Biochemist: The target is a bacterial DUF2141 domain-containing protein: MKLLKLLTLSLLCTVLTVQAETLTVIVTGLENNHGEVQCSLYNKEGTIPDKELNKYYKMQRVSINGTQVKVIFKNLPKGRYAVNVFHDENNNSIIDKGLLMPEEGVGLSNFETINFFHLPNFKKASFLLAEDKEIQMKIIYF

The starting binder is a nanobody, numbered sequentially along its chain: DVQLVESGGGLVQPGGSLRLSCAASESLSKDNLIAWYRQGPGEQRELVAVISPSGKAEYADSVKGRFTISRDNAKNMVYLLMSNLRPEDTAVYYCNRLFLGPWGQGTQVTVSS

Modelled complex:
């Protein structure tokens, strides 16, 4: 009787397990500390380029303290992801200006720069998140 | 609202040179990456050259070393200097803000002997 009750309680606890990965994004190359960094996370084909900044799966905006910013996405399902970052120096640009229309500094996962003659896509920009991961992304200004 | 008007096209011999001009109706903003495109007979419009507000340039492989894009922000002008022209450079040339419409009339370039 008592052993059977302990087994049922243990079974209830195991139902709550979820796959939860953490992605840490280190943003470097910031030329100043004005405004914010927007870090947009993508998990689906056809979402990059995201010219209107409205196709992301998750997004965070963070204040800049110094020349480097850390952005953390917790509780991510295992899978493929891409990251877009941009430096919004005046906190008012985004609509109609995406990754490929850089008004300010930008970065994209797996790319050291943007080639306007060979545009990125999700497949090229993405990486596998199978465990907790840290990536480094350099902001480029045009 | 920015308007960009192309000019400077014409008939030129193979190996010749031509300078296209792109006049803006108002000051170019800091978010204006300006591009030249071209459309040959029966072809899709293709990107040829891009210039950033800071003056950094990128080119299609087919024109690298022959074409030079430049800008004069004080005059609201963008130029495309085309050198060593070939018959395959024959097209209507358009300038625009990168990835934006609408399109102007363009300027015809014809490379023929």

Structural biologist: Every structure and outcome here is computed, and none has been tested by experiment.

Biochemist: Take K30R in CDR1 with S54F in CDR2. Lys30 has no lasting target contact, and Ser54 grazes the target's Phe142. Better, worse or a tie?

Structural biologist: Worse, by prediction. No reliable bound arrangement emerges, so contacts can't explain it. The starting design stays.

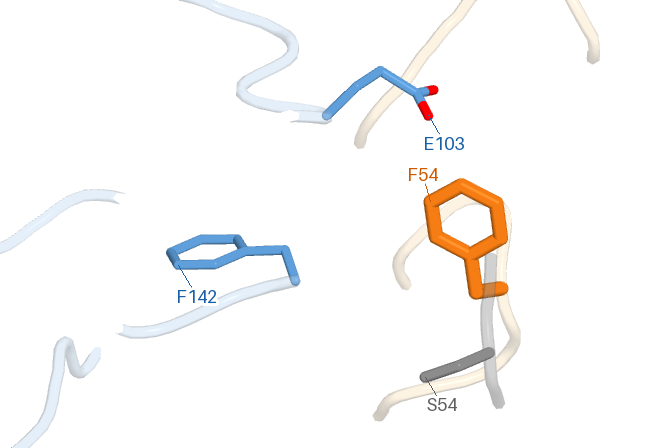
Close-up of S54F with target Glu103 and Phe142, showing the old side chain in gray, the new in orange and target residues in blue. Dashes in these pictures mark polar contacts in a single prediction; the description keeps to bonds found in a majority of the models.

Biochemist: Next are D31V and, in CDR3, L100I. Asp31 rests against the target's similarly charged Glu103, while Leu100 holds nothing consistently. Is binding better or worse?

Structural biologist: Neither; predicted binding is about equal. Val31 leaves Glu103, Ile100 brushes target Lys97, and the binder's Leu33 loses target Pro102. Relief from charge repulsion may be offset by lost packing.

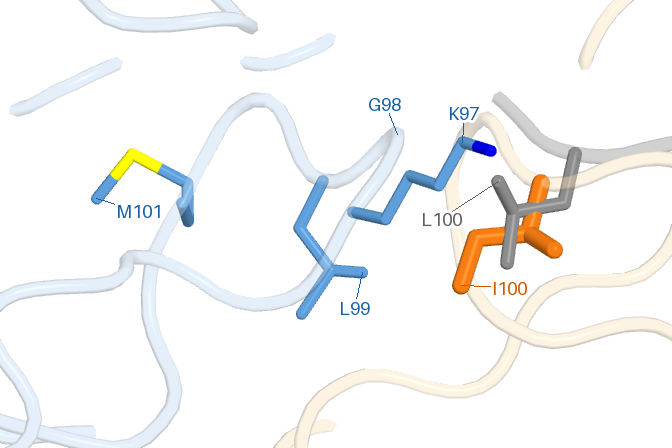
Close-up of L100I with target Lys97, Gly98, Leu99 and Met101.

Biochemist: Leu98 in CDR3 lies against the target's Phe116. Any penalty from L98G?

Structural biologist: Yes, a predicted penalty, and the complex can't be modelled with confidence. Glycine may make the loop too flexible, though that is an inference.

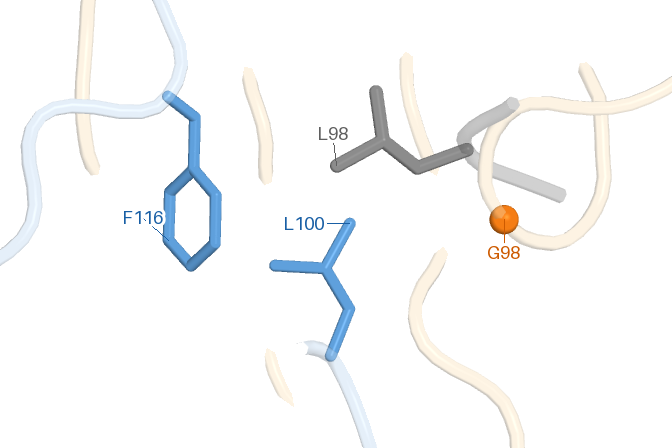
Close-up of L98G with target Leu100 and Phe116.

Biochemist: Asn32 in CDR1 has no regular partner on the target. Does N32G damage binding?

Structural biologist: It doesn't; computed binding holds steady. Gly32 finds no partner either, so there seems little to lose.

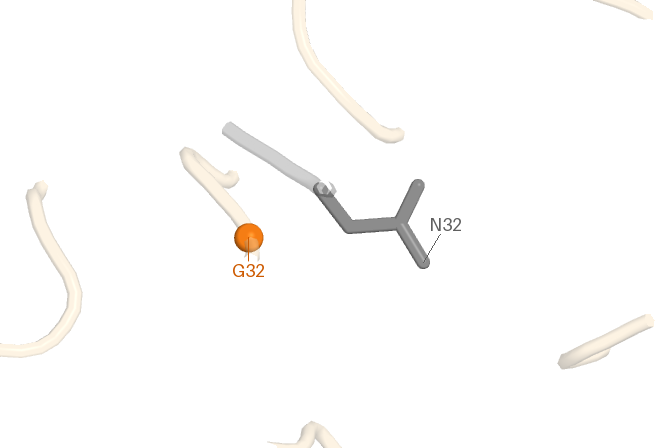
Close-up of N32G, with no target residue near enough to draw.

Biochemist: How would you rate D31L with S54R? Asp31 still sits by target Glu103, and Ser54 skims target Phe142.

Structural biologist: Far better in the prediction, and this becomes the best design so far. Arg54 forms a salt bridge with target Glu31, lies along Tyr141 and Phe142, and makes a backbone-to-backbone hydrogen bond with Phe142. The binder's Lys56 gains contact with Phe142 and a hydrogen bond to target Thr113, although Leu33 loses Pro102 and Leu47 loses Phe116. Leu31 has no persistent contact, but removes an unfavorable charge. Arginine's reach and charge plausibly matter most, though the replacements aren't separated.

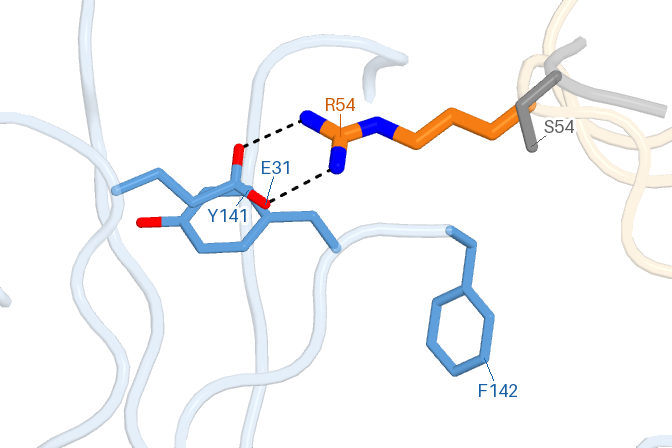
Close-up of S54R with target Glu31, Tyr141 and Phe142.

Biochemist: On that design, Lys30 still doesn't engage the target. Does K30Y leave binding stronger or weaker?

Structural biologist: Neither, as modelled. Tyr30 stays out of the interface too, which probably explains the indifference.

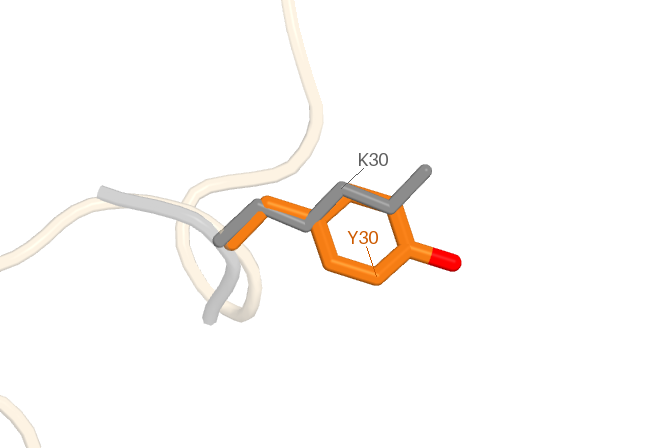
Close-up of K30Y, with no target residue within drawing range.

Biochemist: Is there a cost to R54I with L100W? Arg54 holds target Glu31, Tyr141 and Phe142, and Leu100 just reaches target Gly98.

Structural biologist: Yes, predicted binding weakens. Neither new residue keeps a contact, and the binder's Lys56 lets go of Thr113 and Phe142, though Leu47 regains Phe116. Isoleucine can't form the salt bridge, a likely cause, but tryptophan may contribute.

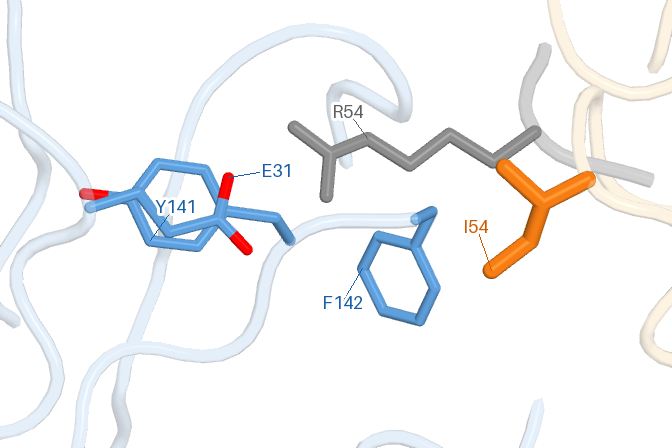
Close-up of R54I with target Glu31, Tyr141 and Phe142.

Biochemist: Does L98E harm binding, given that Leu98 leans on target Phe116?

Structural biologist: No, it is predicted to stay level. Glu98 gives up Phe116 and lightly meets target Lys97 and Gly98. That ring contact appears dispensable, so the earlier trouble with glycine may well concern loop shape.

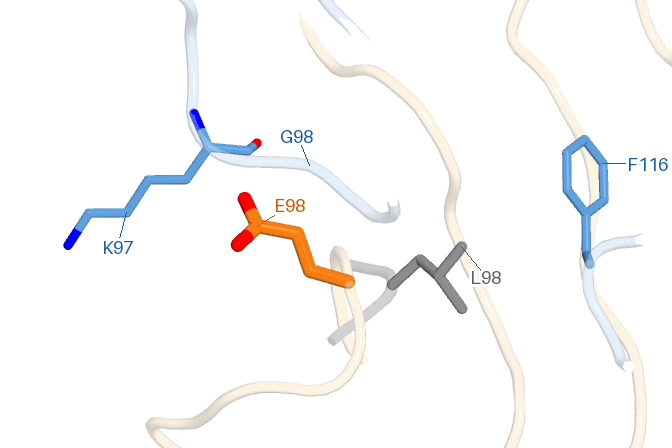
Close-up of L98E with target Lys97, Gly98 and Phe116.

Biochemist: Ser29 in CDR1 makes no consistent contact. What's the verdict on S29G?

Structural biologist: A predicted tie. Gly29 grazes target Pro102 and the binder's Lys56 slips off Phe142, apparently minor shifts.

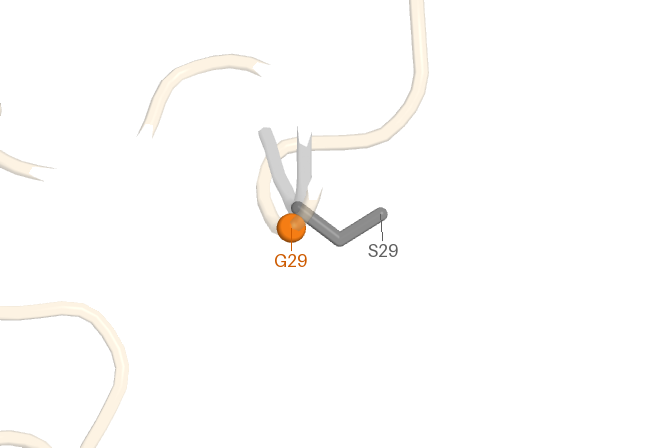
Close-up of S29G, with no target residue close enough to show.

Biochemist: Now E58D in CDR2 with F99H in CDR3. Glu58 hydrogen-bonds to the backbone of target Phe116 and nestles against it and Phe117, while Phe99 meets target Leu119. Better or worse?

Structural biologist: About equal, computationally. Asp58 keeps those contacts and adds target Asn115, while His99 trades Leu119 for glancing contact with Gly98 and Leu99. The binder's Ser52 and Lys56 gain Phe116 as Leu98 loses it, and Lys56 switches its hydrogen bond from Thr113 to the Ile114 backbone. Gains and losses may cancel.

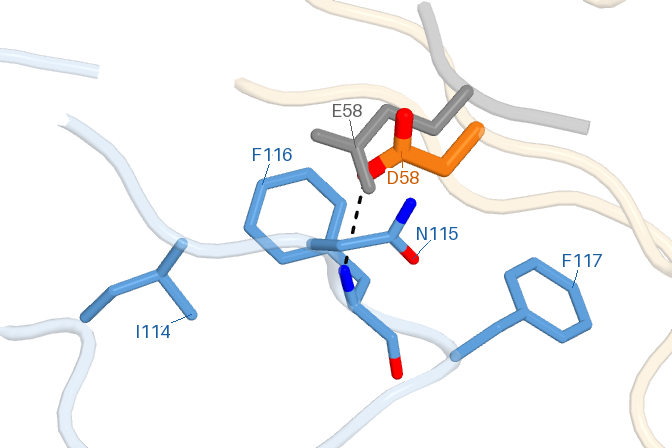
Close-up of E58D with target Ile114, Asn115, Phe116 and Phe117.

Biochemist: Any penalty from R54S with L100G? Arg54 has its salt bridge and aromatic contacts, and Leu100 skims target Gly98.

Structural biologist: Yes, the prediction shows one. Ser54 merely brushes Phe142, and Gly100 is disengaged. The binder's Lys56 loses Thr113 and Phe142, and Phe99 loses Leu119. Serine is presumably too short to stand in for arginine, and glycine could also loosen CDR3.

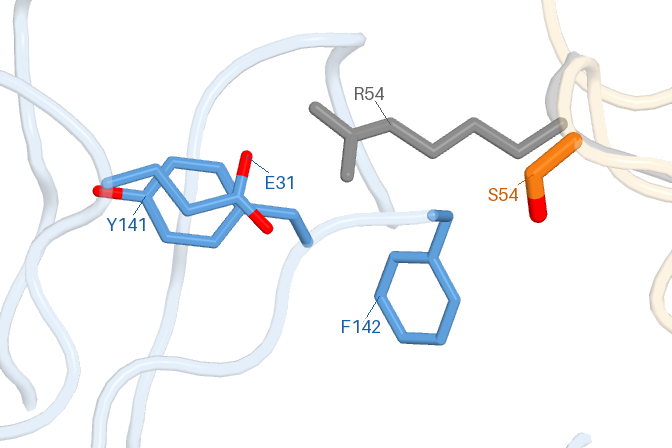
Close-up of R54S with target Glu31, Tyr141 and Phe142.

Biochemist: In CDR1, Asn32 now grazes target Leu99, Met101 and Pro102, and Leu33 rests on Phe116. Do N32H and L33F hurt binding?

Structural biologist: They don't; modelled binding is stable. His32 hydrogen-bonds to target Glu103, Phe33 spans Met101, Phe116 and Phe142, and the binder's Phe99 gains Phe116. The contacts don't explain why this brings no benefit, and the variant isn't kept.

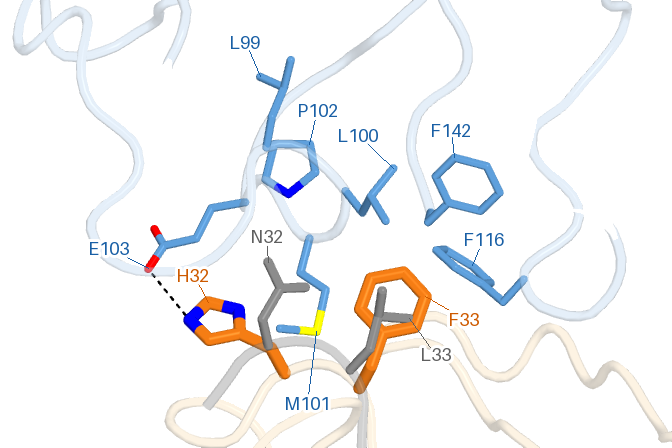
Close-up of L33F and N32H with target Leu99 through Glu103, Phe116 and Phe142.

Biochemist: How do P53V and A57Q in CDR2 rate? Pro53 lightly touches target Phe142, and Ala57 has no stable contact.

Structural biologist: Better, by prediction, so both carry forward. Val53 only skims Pro102 and Phe142, and Gln57 remains unengaged, so contacts explain little. Removing proline might let the loop settle differently, but either replacement could be responsible.

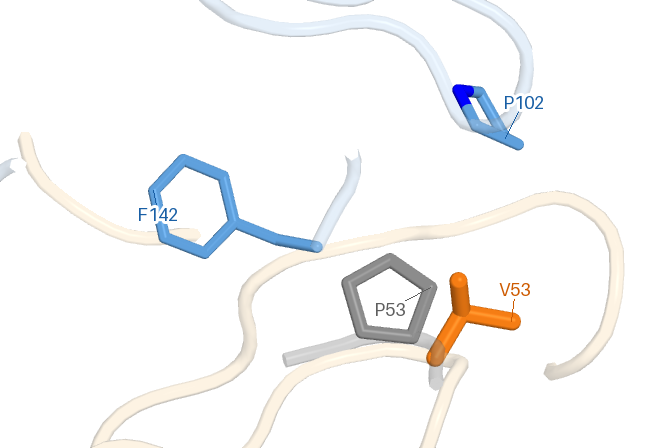
Close-up of P53V with target Pro102 and Phe142.

Biochemist: Here Leu98 sits against target Phe116, and Leu100 against target Lys97. Do L98V and L100M bind better or worse than the best design so far?

Structural biologist: Worse, as computed. Val98 hardly reaches Phe116 and Met100 shifts to Gly98, while the binder's Leu47 gains Phe116 and Phe99 gains Lys51. Since Glu98 did without Phe116, lost packing there is an incomplete explanation; CDR3 may sit less comfortably overall.

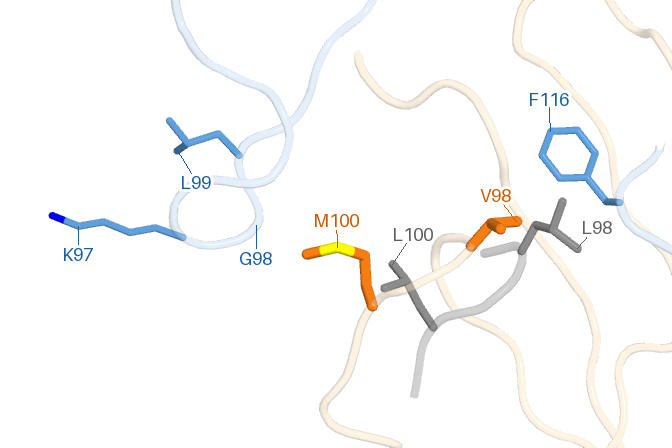
Close-up of L100M and L98V with target Lys97, Gly98, Leu99 and Phe116.

Biochemist: Arg54 pairs with target Glu31 and lies along Tyr141 and Phe142, while Tyr59 in CDR2 grazes target Phe117. Do R54K and Y59N cost anything?

Structural biologist: Yes, expected binding drops. Lys54 keeps only Phe142, and Asn59 still grazes Phe117. The binder's Lys56 loses Phe142 and Glu58 loses Phe116, hydrogen bond included, despite Leu47 gaining Phe116 and Phe99 gaining Lys51. Positive charge alone seems insufficient; arginine's longer reach and flat end may matter, though Y59N could share the blame.

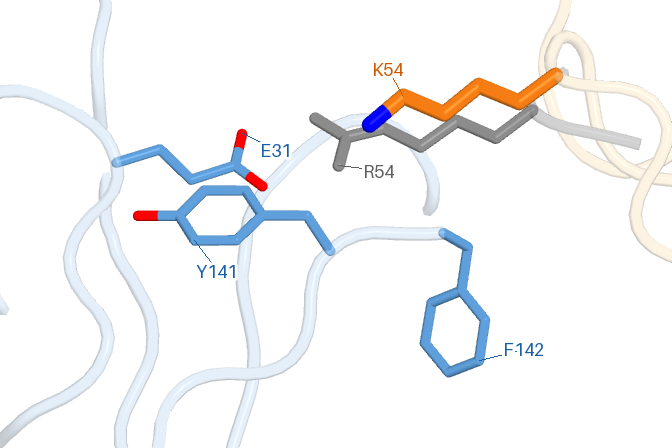
Close-up of R54K with target Glu31, Tyr141 and Phe142.

Biochemist: Ser52 in CDR2 rests against target Phe142, and Leu100 against Lys97. Is S52E with L100E damaging?

Structural biologist: It is; predicted binding suffers badly. Glu52 still meets Phe142, and Glu100 just brushes target Lys51. The binder's Arg54 loses its salt bridge and Tyr141, and Lys56 loses Phe142, though Leu47 gains Phe116. A larger, acidic residue at 52 might disturb neighboring Arg54, but Glu100 can't be excluded.

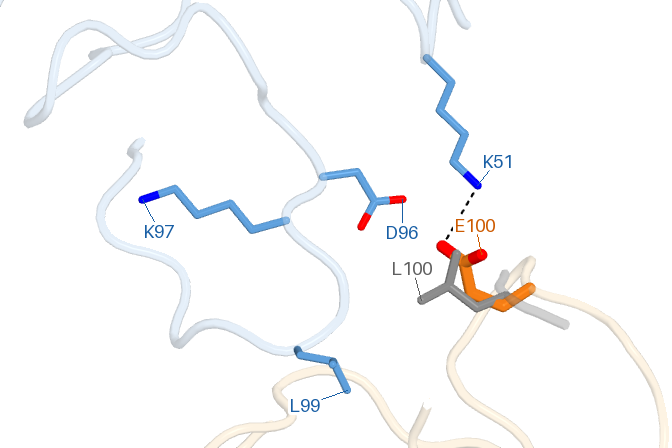
Close-up of L100E with target Lys51, Asp96, Lys97 and Leu99.

Biochemist: What's your call on N32I with V53L? Asn32 skims target Leu100, Met101, Pro102 and Phe142, and Val53 skims the last two.

Structural biologist: A tie in the prediction. Ile32 fits against Met101, Pro102 and Phe142, and Leu53 against Pro102. Nonpolar side chains suit that patch chemically, but the closer packing shows no advantage, so neither is kept.

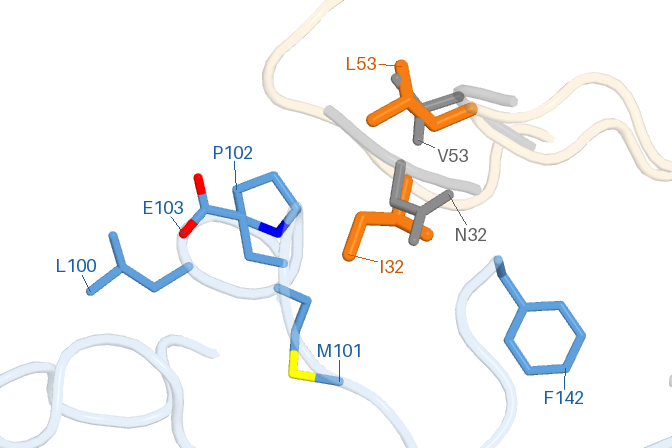
Close-up of N32I and V53L with target Leu100 through Glu103 and Phe142.

Biochemist: Glu58 hydrogen-bonds to the target's Phe116 backbone and lies against Phe116 and Phe117. Does E58Q leave binding better or worse?

Structural biologist: Better, as modelled, and it is kept. Gln58 retains those contacts and adds a hydrogen bond to the target's Ile114 backbone. The binder's Leu47 regains Phe116, and Lys56 hydrogen-bonds to the Tyr141 backbone. Unlike glutamate or aspartate, a neutral amide can donate as well as accept hydrogen bonds, and it is probably easier to bury beside aromatic rings.

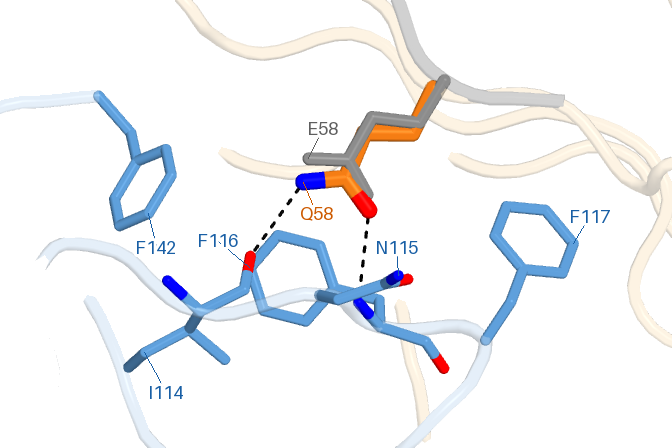
Close-up of E58Q with target Ile114 through Phe117 and Phe142.

Biochemist: Which design is best overall?

Structural biologist: The one carrying D31L, P53V, S54R, A57Q and E58Q: DVQLVESGGGLVQPGGSLRLSCAASESLSKLNLIAWYRQGPGEQRELVAVISVRGKQQYADSVKGRFTISRDNAKNMVYLLMSNLRPEDTAVYYCNRLFLGPWGQGTQVTVSS

It is predicted to bind far better than the starting design, with moderate confidence in the interface.

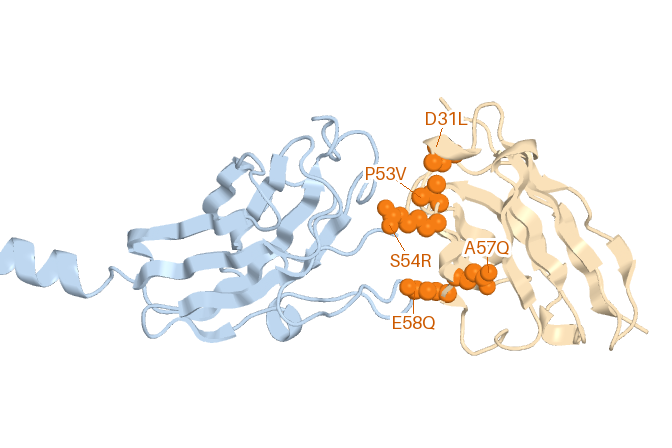
The whole final complex, with the target pale blue, the binder pale orange and side chains that differ from the start as orange spheres.

Biochemist: So what does this target want from a binder?

Structural biologist: The predictions favor covering two aromatic patches. The target's Phe116 and Phe117 take nonpolar side chains: the binder's framework Leu47 and Ala60, plus Leu33, Val50, Leu98 and Phe99. Beside them, glutamine at 58 is preferred for bonding to the target's backbone, the one gain traced to a single replacement.

At the target's Tyr141 and Phe142, the predictions favor arginine at 54, which also reaches target Glu31, flanked by small Ser52 and by Lys56, both hydrogen-bonding to target backbone. Binder positions 29 and 30 mostly look tolerant, and extra bulk at 32 and 33 shows no gain.

They argue against glycine at 98 and, less firmly because the replacements came in pairs, against giving up Arg54, putting glutamates at 52 and 100, or straying from leucine or isoleucine at 100.